# Shaping a nanobody against a Rieske domain protein

A surface that mixes exposed backbone, nonpolar side chains and acidic groups poses a chemical problem. Covering the nonpolar parts is favorable, but every polar group that loses its water needs a new partner. Here that surface belongs to a Rieske domain-containing protein from Bacteroidota, and the binder is a 121-residue nanobody. All structures and changes in binding described here are computed, and none is measured.

Target sequence: MILSKEYNWHWLAKSKEEIDFGKYDIIQIGIAEKIICLAKFKDGLYAYQALCPHAGAKMVMGYIDAQGNAVCPLHRFKFALKNGYNVTGEGYNMKIYPIQINDEGVFVGFRG

Starting nanobody: QVQLQESGGGLVQAGGSLRLSCAASGRGFSNFAMGWFRQAPGKEREFVAAISWNGGTTNYADSVKGRFTISRDNAKNTVYLQMNSLKPEDTAVYYCAASISVDVERRAQYWGQGTQVTVSS

The two are predicted to dock like this:
């Protein structure tokens, strides 16, 4: 297992196939002292802050668009899943958390 | 892999009490929301109670509020269901469930094998 040392890594599942999204693309998970969103897009798995950085709307109530952006349910601000940048230009960035997948499982990293 | 095992079921008189335990083995218990469900013969499985990964939030089906209490001990990888003022309508197989999702009621990933609770009138 080769995980970056700049993060505290938390195990989520044995594999990404064990994660039950049901018929949705986004779920909320509780881990350590945080609630975060976990989203699927194409073959990728992404983690990000639970509340929209603009007005605190629950991002889980939004959606993932065809370009791989998380869309806030309240004001439709868009944030790229890969880096959290605000692609609609309102000046708010979304915090993302790295995902690593290896032989030991699926992990999310928080800076310590 | 996550495995869940219920215990503490049995026969009890109406008005009595029973405490169910669910022991988890495997990785990640402290990150799971945990829940209890039940299924009576001929009925669909129904939600009973849930507790957040850190124990900070609980919720209950209306039919058990005030009578049942869910709790957890993350050091022992165990979740409990204290059942008081039992009624014959509580007779069912009780299942423990786990999910990394905060919504274990709708997103349960792992299930125990169940323990029978029978409440005699």
């Amino acid at each position: 297992m080769i995980l970056s040392k700049e993060y505290n890594w938390h195990w989520l599942a044995k594999s990404k196939e064990e994660i039950d999204f049901g018929k949705y693309d986004i779920i909320q998970i509780g881990i350590a002292e945080k609630i975060i969103c976990l989203a699927k897009f194409k073959d990728g798995l992404y983690a990000y802050q639970a509340l929209c950085p603009h007005a605190g709307a629950k991002m889980v109530m939004g959606y993932i668009d065809a370009q791989g952006n998380a869309v806030c349910p309240l004001h439709r601000f868009k944030f790229a899943l890969k880096n959290g940048y605000n692609v609609t230009g309102e000046g708010y960035n979304m915090k993302i958390y790295p995902i690593q997948i290896n032989d030991e499982g699926v992990f999310v990293g928080f800076r310590g | 892999q996550v495995q869940l095992q219920e215990s503490g079921g049995g026969l009890v008189q109406a008005g009595g009490s029973l405490r169910l335990s669910c022991a988890a083995s495997g990785r990640g218990f402290s990150n799971f929301a945990m829940g209890w469900f039940r299924q009576a013969p001929g009925k669909e499985r129904e939600f009973v109670a849930a507790i957040s990964w850190n124990g900070g939030t609980t919720n209950y089906a209306d039919s058990v509020k005030g009578r049942f209490t869910i709790s957890r001990d993350n050091a022992k990888n165990t979740v409990y269901l204290q059942m008081n003022s039992l009624k014959p309508e509580d007779t069912a197989v009780y299942y423990c469930a786990a999910s990394i999702s905060v919504d274990v009621e709708r997103r349960a990933q792992y299930w125990g094998q169940g323990t029978q609770v029978t409440v005699s009138s």

Numbering is sequential along each chain and follows no antibody scheme. In the starting model, the binder's CDR1 loop lies against target W11, and CDR2 covers the region from target G30 to I35. CDR3 pairs with the target strand at Q28 and reaches across to target E18, D20 and Y24. Each mutant is made from, and compared with, the best design so far, called the template.

## Q109Y

For binding to the target, Q109Y is predicted to be strongly detrimental. In the template, this CDR3 glutamine hydrogen-bonds to the backbone of target E18, whereas tyrosine finds no lasting contact. Elsewhere, binder W53 loses its bond to the target A32 backbone and binder R107 leaves target Y24. New contacts from binder R106 to target Y24 and V60 do not compensate. A rigid ring may be unable to place a donor where the flexible glutamine does.

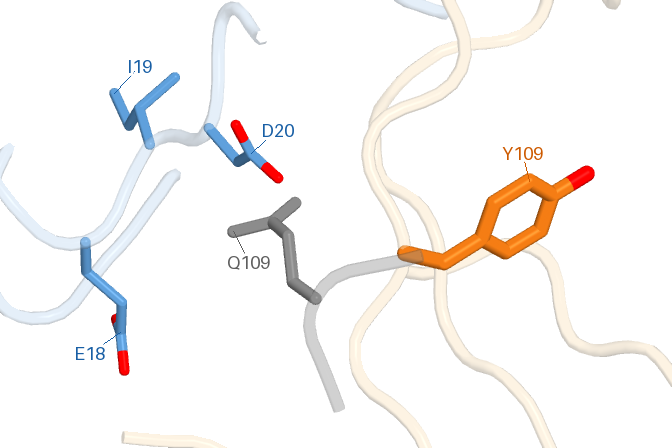
Q109Y beside target E18, I19 and D20, with the old side chain in gray, the new one in orange and target residues in blue. Only one of the repeated predictions is pictured each time, with dashes for its possible hydrogen bonds; the discussion ignores those that don't recur across predictions.

## W53Y

Relative to the template, W53Y does not appreciably alter the modelled association. The CDR2 tryptophan rests on target G30, I31, K34 and I35 and bonds to the A32 backbone. Tyrosine keeps G30 and I31 and bonds to the target E33 backbone instead, while binder I100 gains target L12. Either aromatic donor seems to serve, and W53 stays.

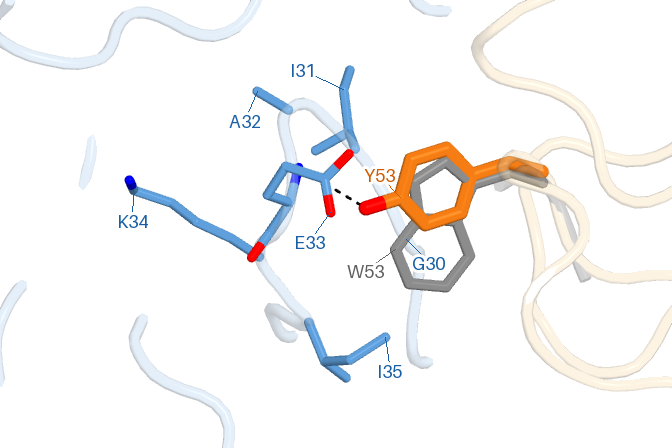
W53Y with the target segment from G30 to I35.

## R107K

In the computational screen, R107K is predicted to leave binding about the same. The CDR3 arginine lies against target D20, F21 and Y24, of which lysine keeps only Y24. Binder Q109 and Y110 also lose their hydrogen bonds to target E18. The contacts do not explain why these losses cost so little, and the edit is not adopted.

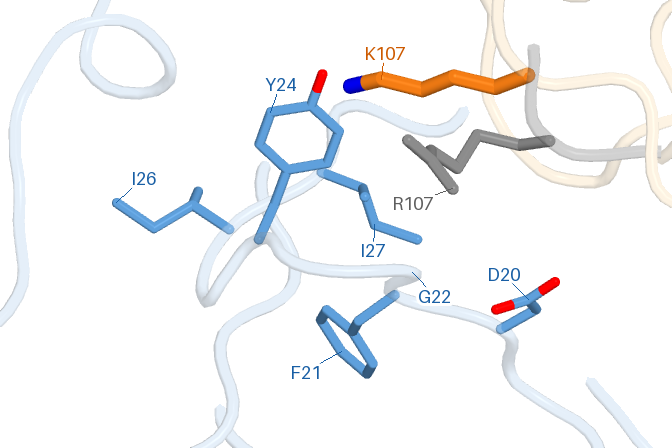
R107K near target D20, F21, Y24 and I27.

## T57S

Set against the template, the T57S mutant is essentially indistinguishable in computed binding. Neither threonine nor serine at this CDR2 position holds a contact with the target, so the missing methyl group probably has no part in the interface. The template keeps T57.

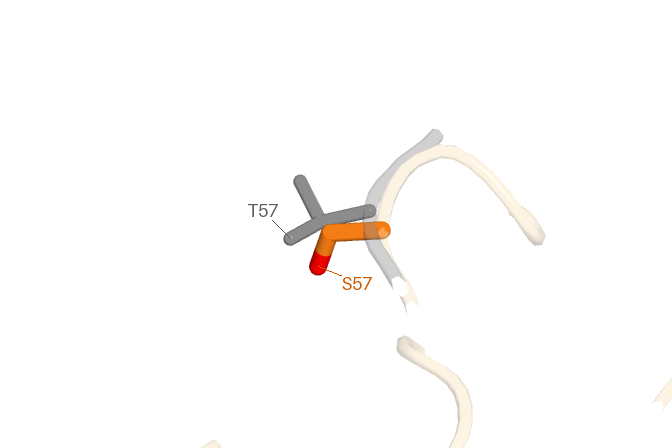
T57S, with no target residue near enough to draw.

## I100A

I100A is predicted to make the nanobody a far poorer binder than the template. This CDR3 isoleucine sits against target I19 and I29, and with alanine the complex can no longer be modelled reliably. The likely reason is that a lone methyl group leaves this nonpolar patch unfilled, although there is no dependable structure to confirm it.

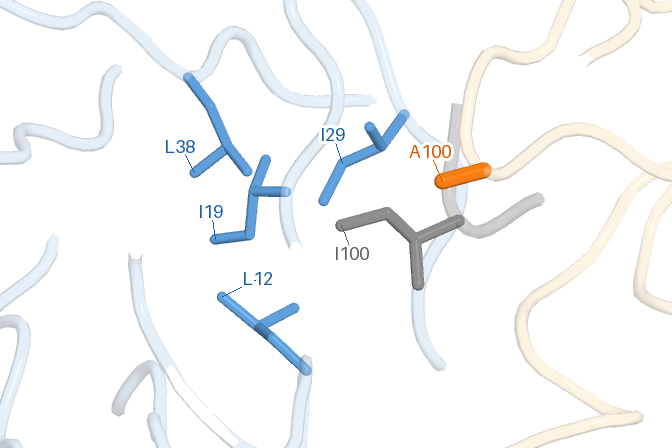
I100A among target L12, I19, I29 and L38.

## R106E

Incorporating R106E is expected to leave affinity much as it is. The CDR3 arginine only grazes target D20, and glutamate makes no persistent contact. Nearby, binder I100 trades target I19 for L12. Tolerance of a charge reversal suggests that position 106 faces mostly solvent. The template is unchanged.

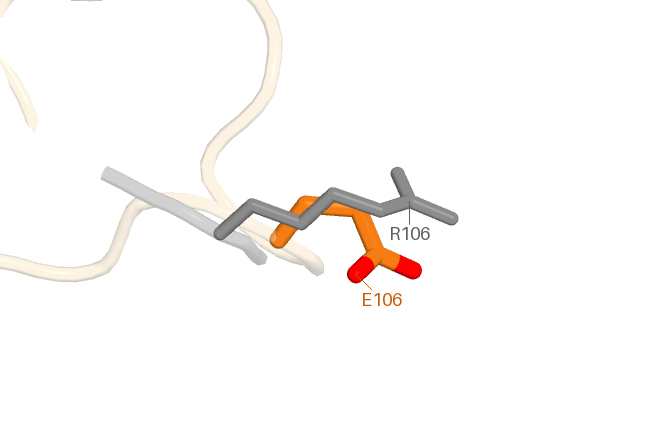
R106E, with no target residue within drawing distance.

## R107Y

For binding to the target, R107Y is predicted to be roughly neutral. Tyrosine retains arginine's contacts with target D20 and F21, adds G22 and I27, and gives up Y24. Binder V2 also meets target W11, and binder I100 meets target L12. A wider spread of contacts need not be a better one, and the edit is not carried forward.

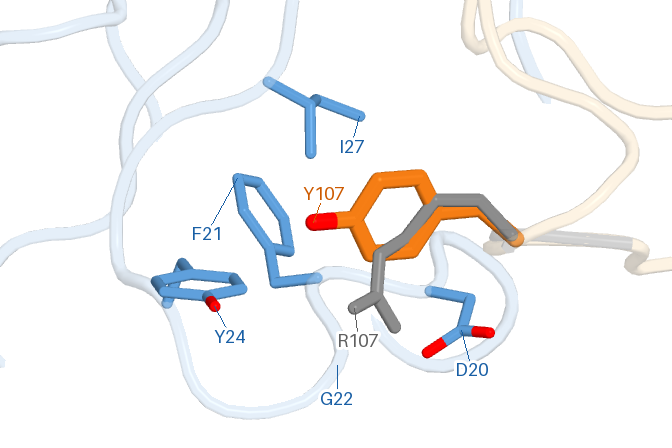
R107Y with target D20, F21, G22, Y24 and I27.

## R107L

Relative to the template, R107L strengthens the modelled association. Where arginine touches target D20, F21 and Y24, leucine settles against Y24 and I27. A branched hydrocarbon suits this aromatic and aliphatic pair and has no charge to desolvate. Engaging both together may be what matters, since lysine reaches Y24 without I27 and tyrosine does the reverse. The R107L mutant becomes the template.

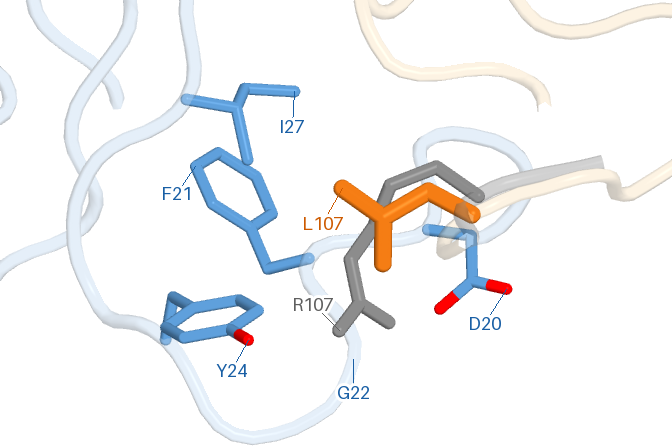
R107L with target D20, F21, G22, Y24 and I27.

## G28T

In the screen, G28T is predicted to weaken binding. The CDR1 glycine only brushes target W11, while threonine packs against it, so the contacts alone do not explain the loss. Glycine permits backbone angles that a β-branched residue resists, and the loop may need that freedom. G28 stays.

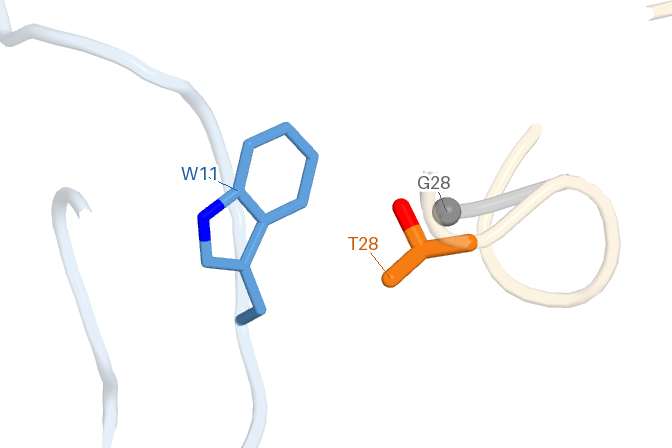
G28T next to target W11.

## S101Y

Compared with the template, the S101Y mutant is far inferior in computed binding. This CDR3 serine lies in light contact with target I27, Q28 and I29, and the tyrosine mutant yields no trustworthy bound arrangement. Its neighbor, binder V102, pairs backbone to backbone with target Q28, so a large ring here plausibly keeps the chains from approaching closely.

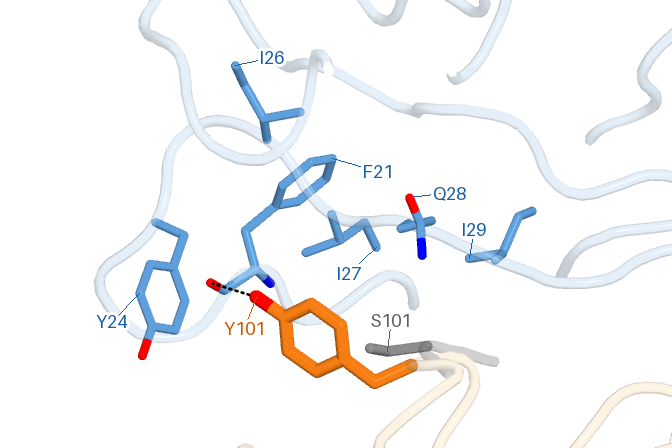
S101Y near target F21, Y24 and the stretch from I26 to I29.

## L107T

L107T is predicted to make the nanobody a poorer binder than the template. Threonine touches target D20 and F21 in place of leucine's Y24 and I27, and binder Q109 loses its packing against target D20. The shorter, more polar side chain apparently cannot span the nonpolar pair that leucine covers. L107 is retained.

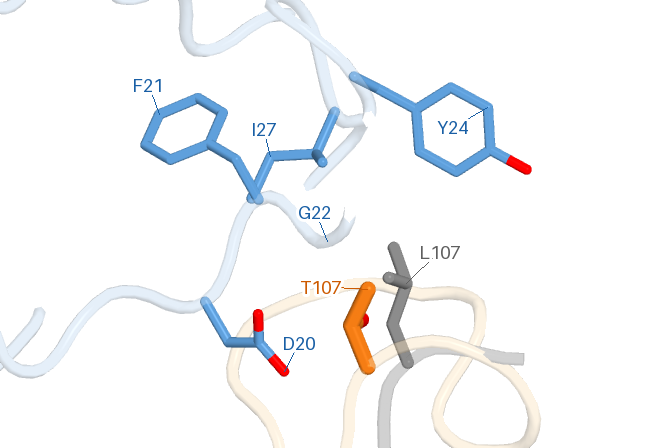
L107T with target D20, F21, G22, Y24 and I27.

## R27S

Incorporating R27S is expected to reduce affinity sharply. The CDR1 arginine lies against target W11, which serine scarcely reaches, and binder Q109 again loses contact with target D20. Arginine can offer an indole ring both a long hydrocarbon stem and a cation–π interaction. Serine offers neither, which may account for the drop.

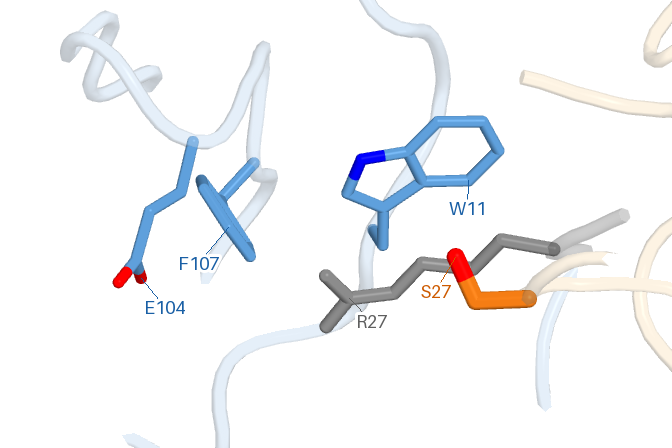
R27S near target W11, E104 and F107.

## I100V

For binding to the target, I100V is predicted to be about neutral. Valine keeps target I29 and exchanges I19 for L12. Binder V2 gains target W11, and target D20 now touches binder L107 instead of Q109. Unlike alanine, valine seems to retain enough branched hydrocarbon for this patch, but with no clear gain the template keeps I100.

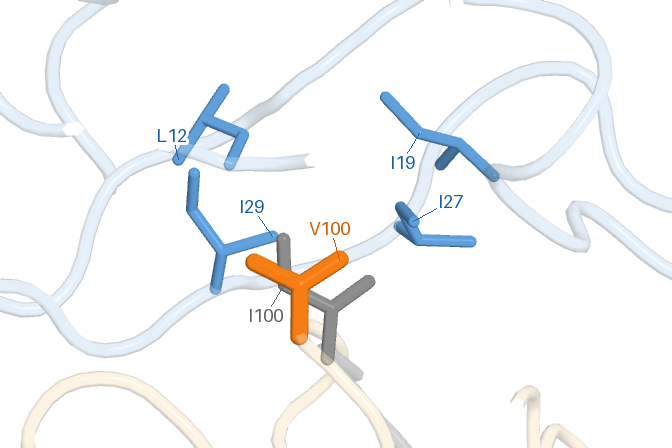
I100V among target L12, I19, I27 and I29.

## R27Y

Relative to the template, R27Y weakens the modelled association. Tyrosine lies against target W11 as arginine does, although binder Q109 slips off target D20. The penalty is smaller than with serine, which suggests that covering W11 is part of arginine's contribution and that its charge or flexibility supplies the rest.

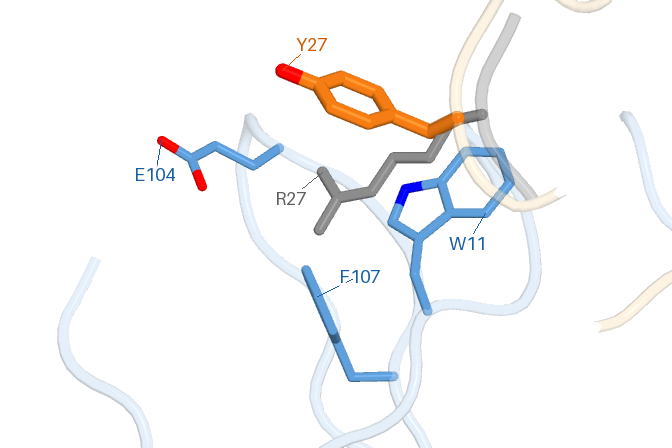
R27Y near target W11, E104 and F107.

## S101F

In the screen, S101F is predicted to weaken binding greatly. Serine fits lightly alongside target I27, Q28 and I29, whereas the phenylalanine mutant cannot be placed on the target with confidence. Because tyrosine behaves the same way, the likely obstacle is the bulk of the ring, with or without a hydroxyl. Light contact does not necessarily mean spare room.

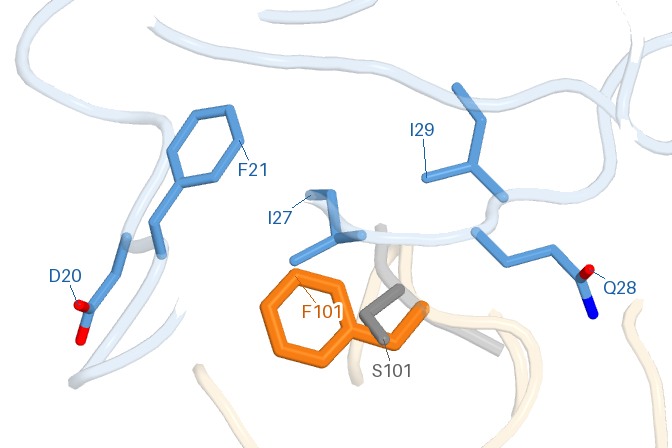
S101F near target D20, F21, I27, Q28 and I29.

## I100K

Set against the template, the I100K mutant shows much weaker computed binding. Lysine abandons target I19 and I29, bonding to the L12 backbone and touching A13 instead. Binder N31 also loses target I31, and binder Y110 loses its hydrogen bond to target E18. The charged amine probably turns away from the nonpolar patch to find a polar partner, disturbing the wider interface.

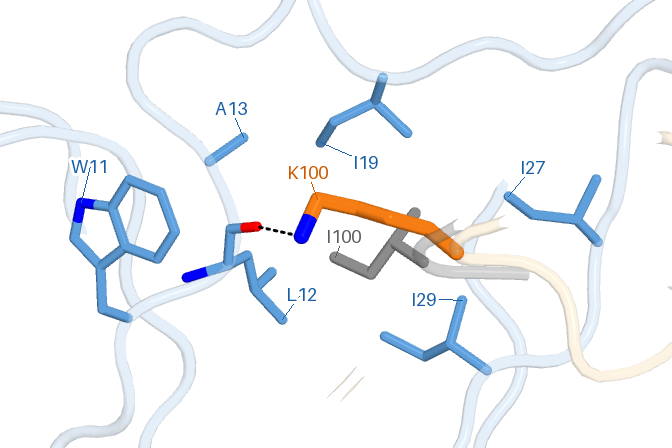
I100K among target W11, L12, A13, I19, I27 and I29.

## Q109R

Q109R is predicted to make the nanobody a better binder than the template. Glutamine bonds to the target E18 backbone and rests against D20. Arginine preserves these contacts, adds a bond to the target E17 backbone, packs along E18 and forms salt bridges with E18 and D20. Its flexible stem and positive guanidinium group appear well matched to this cluster of carbonyls and carboxylates. Q109R joins R107L in the template.

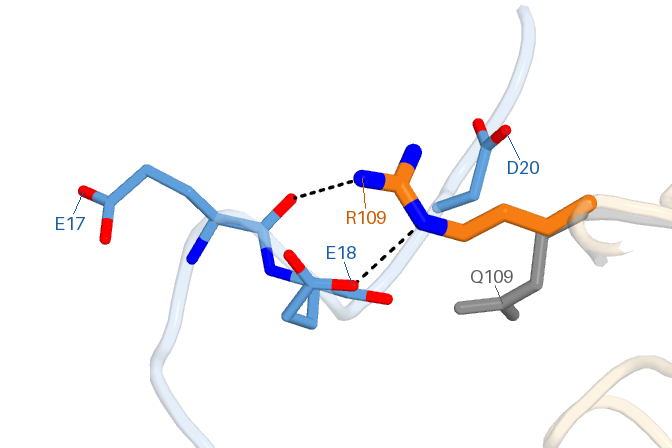
Q109R beside target E17, E18 and D20.

## R109H

Incorporating R109H is expected to reduce affinity. Histidine touches target D20 and bonds to its backbone, but the salt bridges and the bonds to target E17 and E18 disappear. Other CDR3 contacts go too: binder I100 with target I29, binder S101 with the target Q28 backbone, and binder L107 with target Y24. Shorter and mostly uncharged at neutral pH, histidine probably cannot bridge the acidic cluster, and R109 stays.

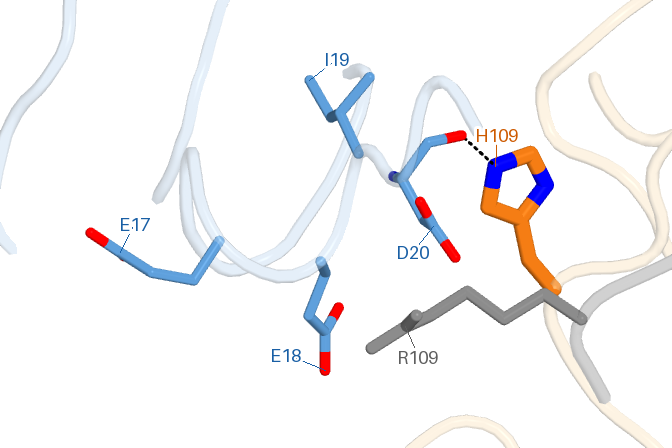
R109H beside target E17, E18, I19 and D20.

## The final design: R107L with Q109R

The best design overall carries R107L and Q109R, both in CDR3. Its predicted binding is far better than that of the starting nanobody, and its interface is modelled with confidence.

Final sequence: QVQLQESGGGLVQAGGSLRLSCAASGRGFSNFAMGWFRQAPGKEREFVAAISWNGGTTNYADSVKGRFTISRDNAKNTVYLQMNSLKPEDTAVYYCAASISVDVERLARYWGQGTQVTVSS

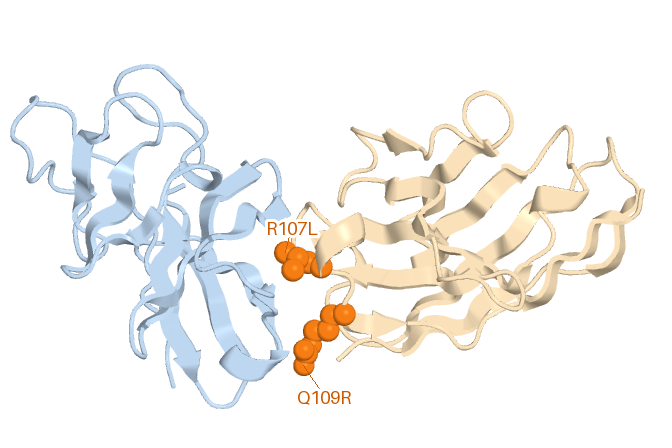
The whole final complex, with the target in pale blue, the binder in pale orange and the side chains changed by R107L and Q109R as orange spheres.

## What this target wants from a binder

The predictions favor a CDR3 that matches each patch in turn. Binder position 100 needs a branched aliphatic side chain, isoleucine or valine, against target I29 and its nonpolar neighbors. Position 107 does best with leucine against target Y24 and I27, and position 109 with arginine at target E17, E18 and D20. Between them, the small binder S101 and its neighbor V102 bond to the target Q28 backbone, while binder Y110 bonds to target E18.

Outside CDR3, the models favor arginine at binder position 27 against target W11, with glycine beside it at 28, and accept tryptophan or tyrosine at 53. Binder Q1 and N31 also contact target W11, though no edit tests them. Positions 57 and 106 seem indifferent to the substitutions tried.

The predictions argue against alanine or lysine at binder position 100, aromatic rings at 101 or 109, threonine at 28 or 107, and serine or tyrosine at 27. They favor hydrocarbon of the proper size on the nonpolar patches, a positive charge that actually reaches the acidic groups, and little bulk where the backbones meet.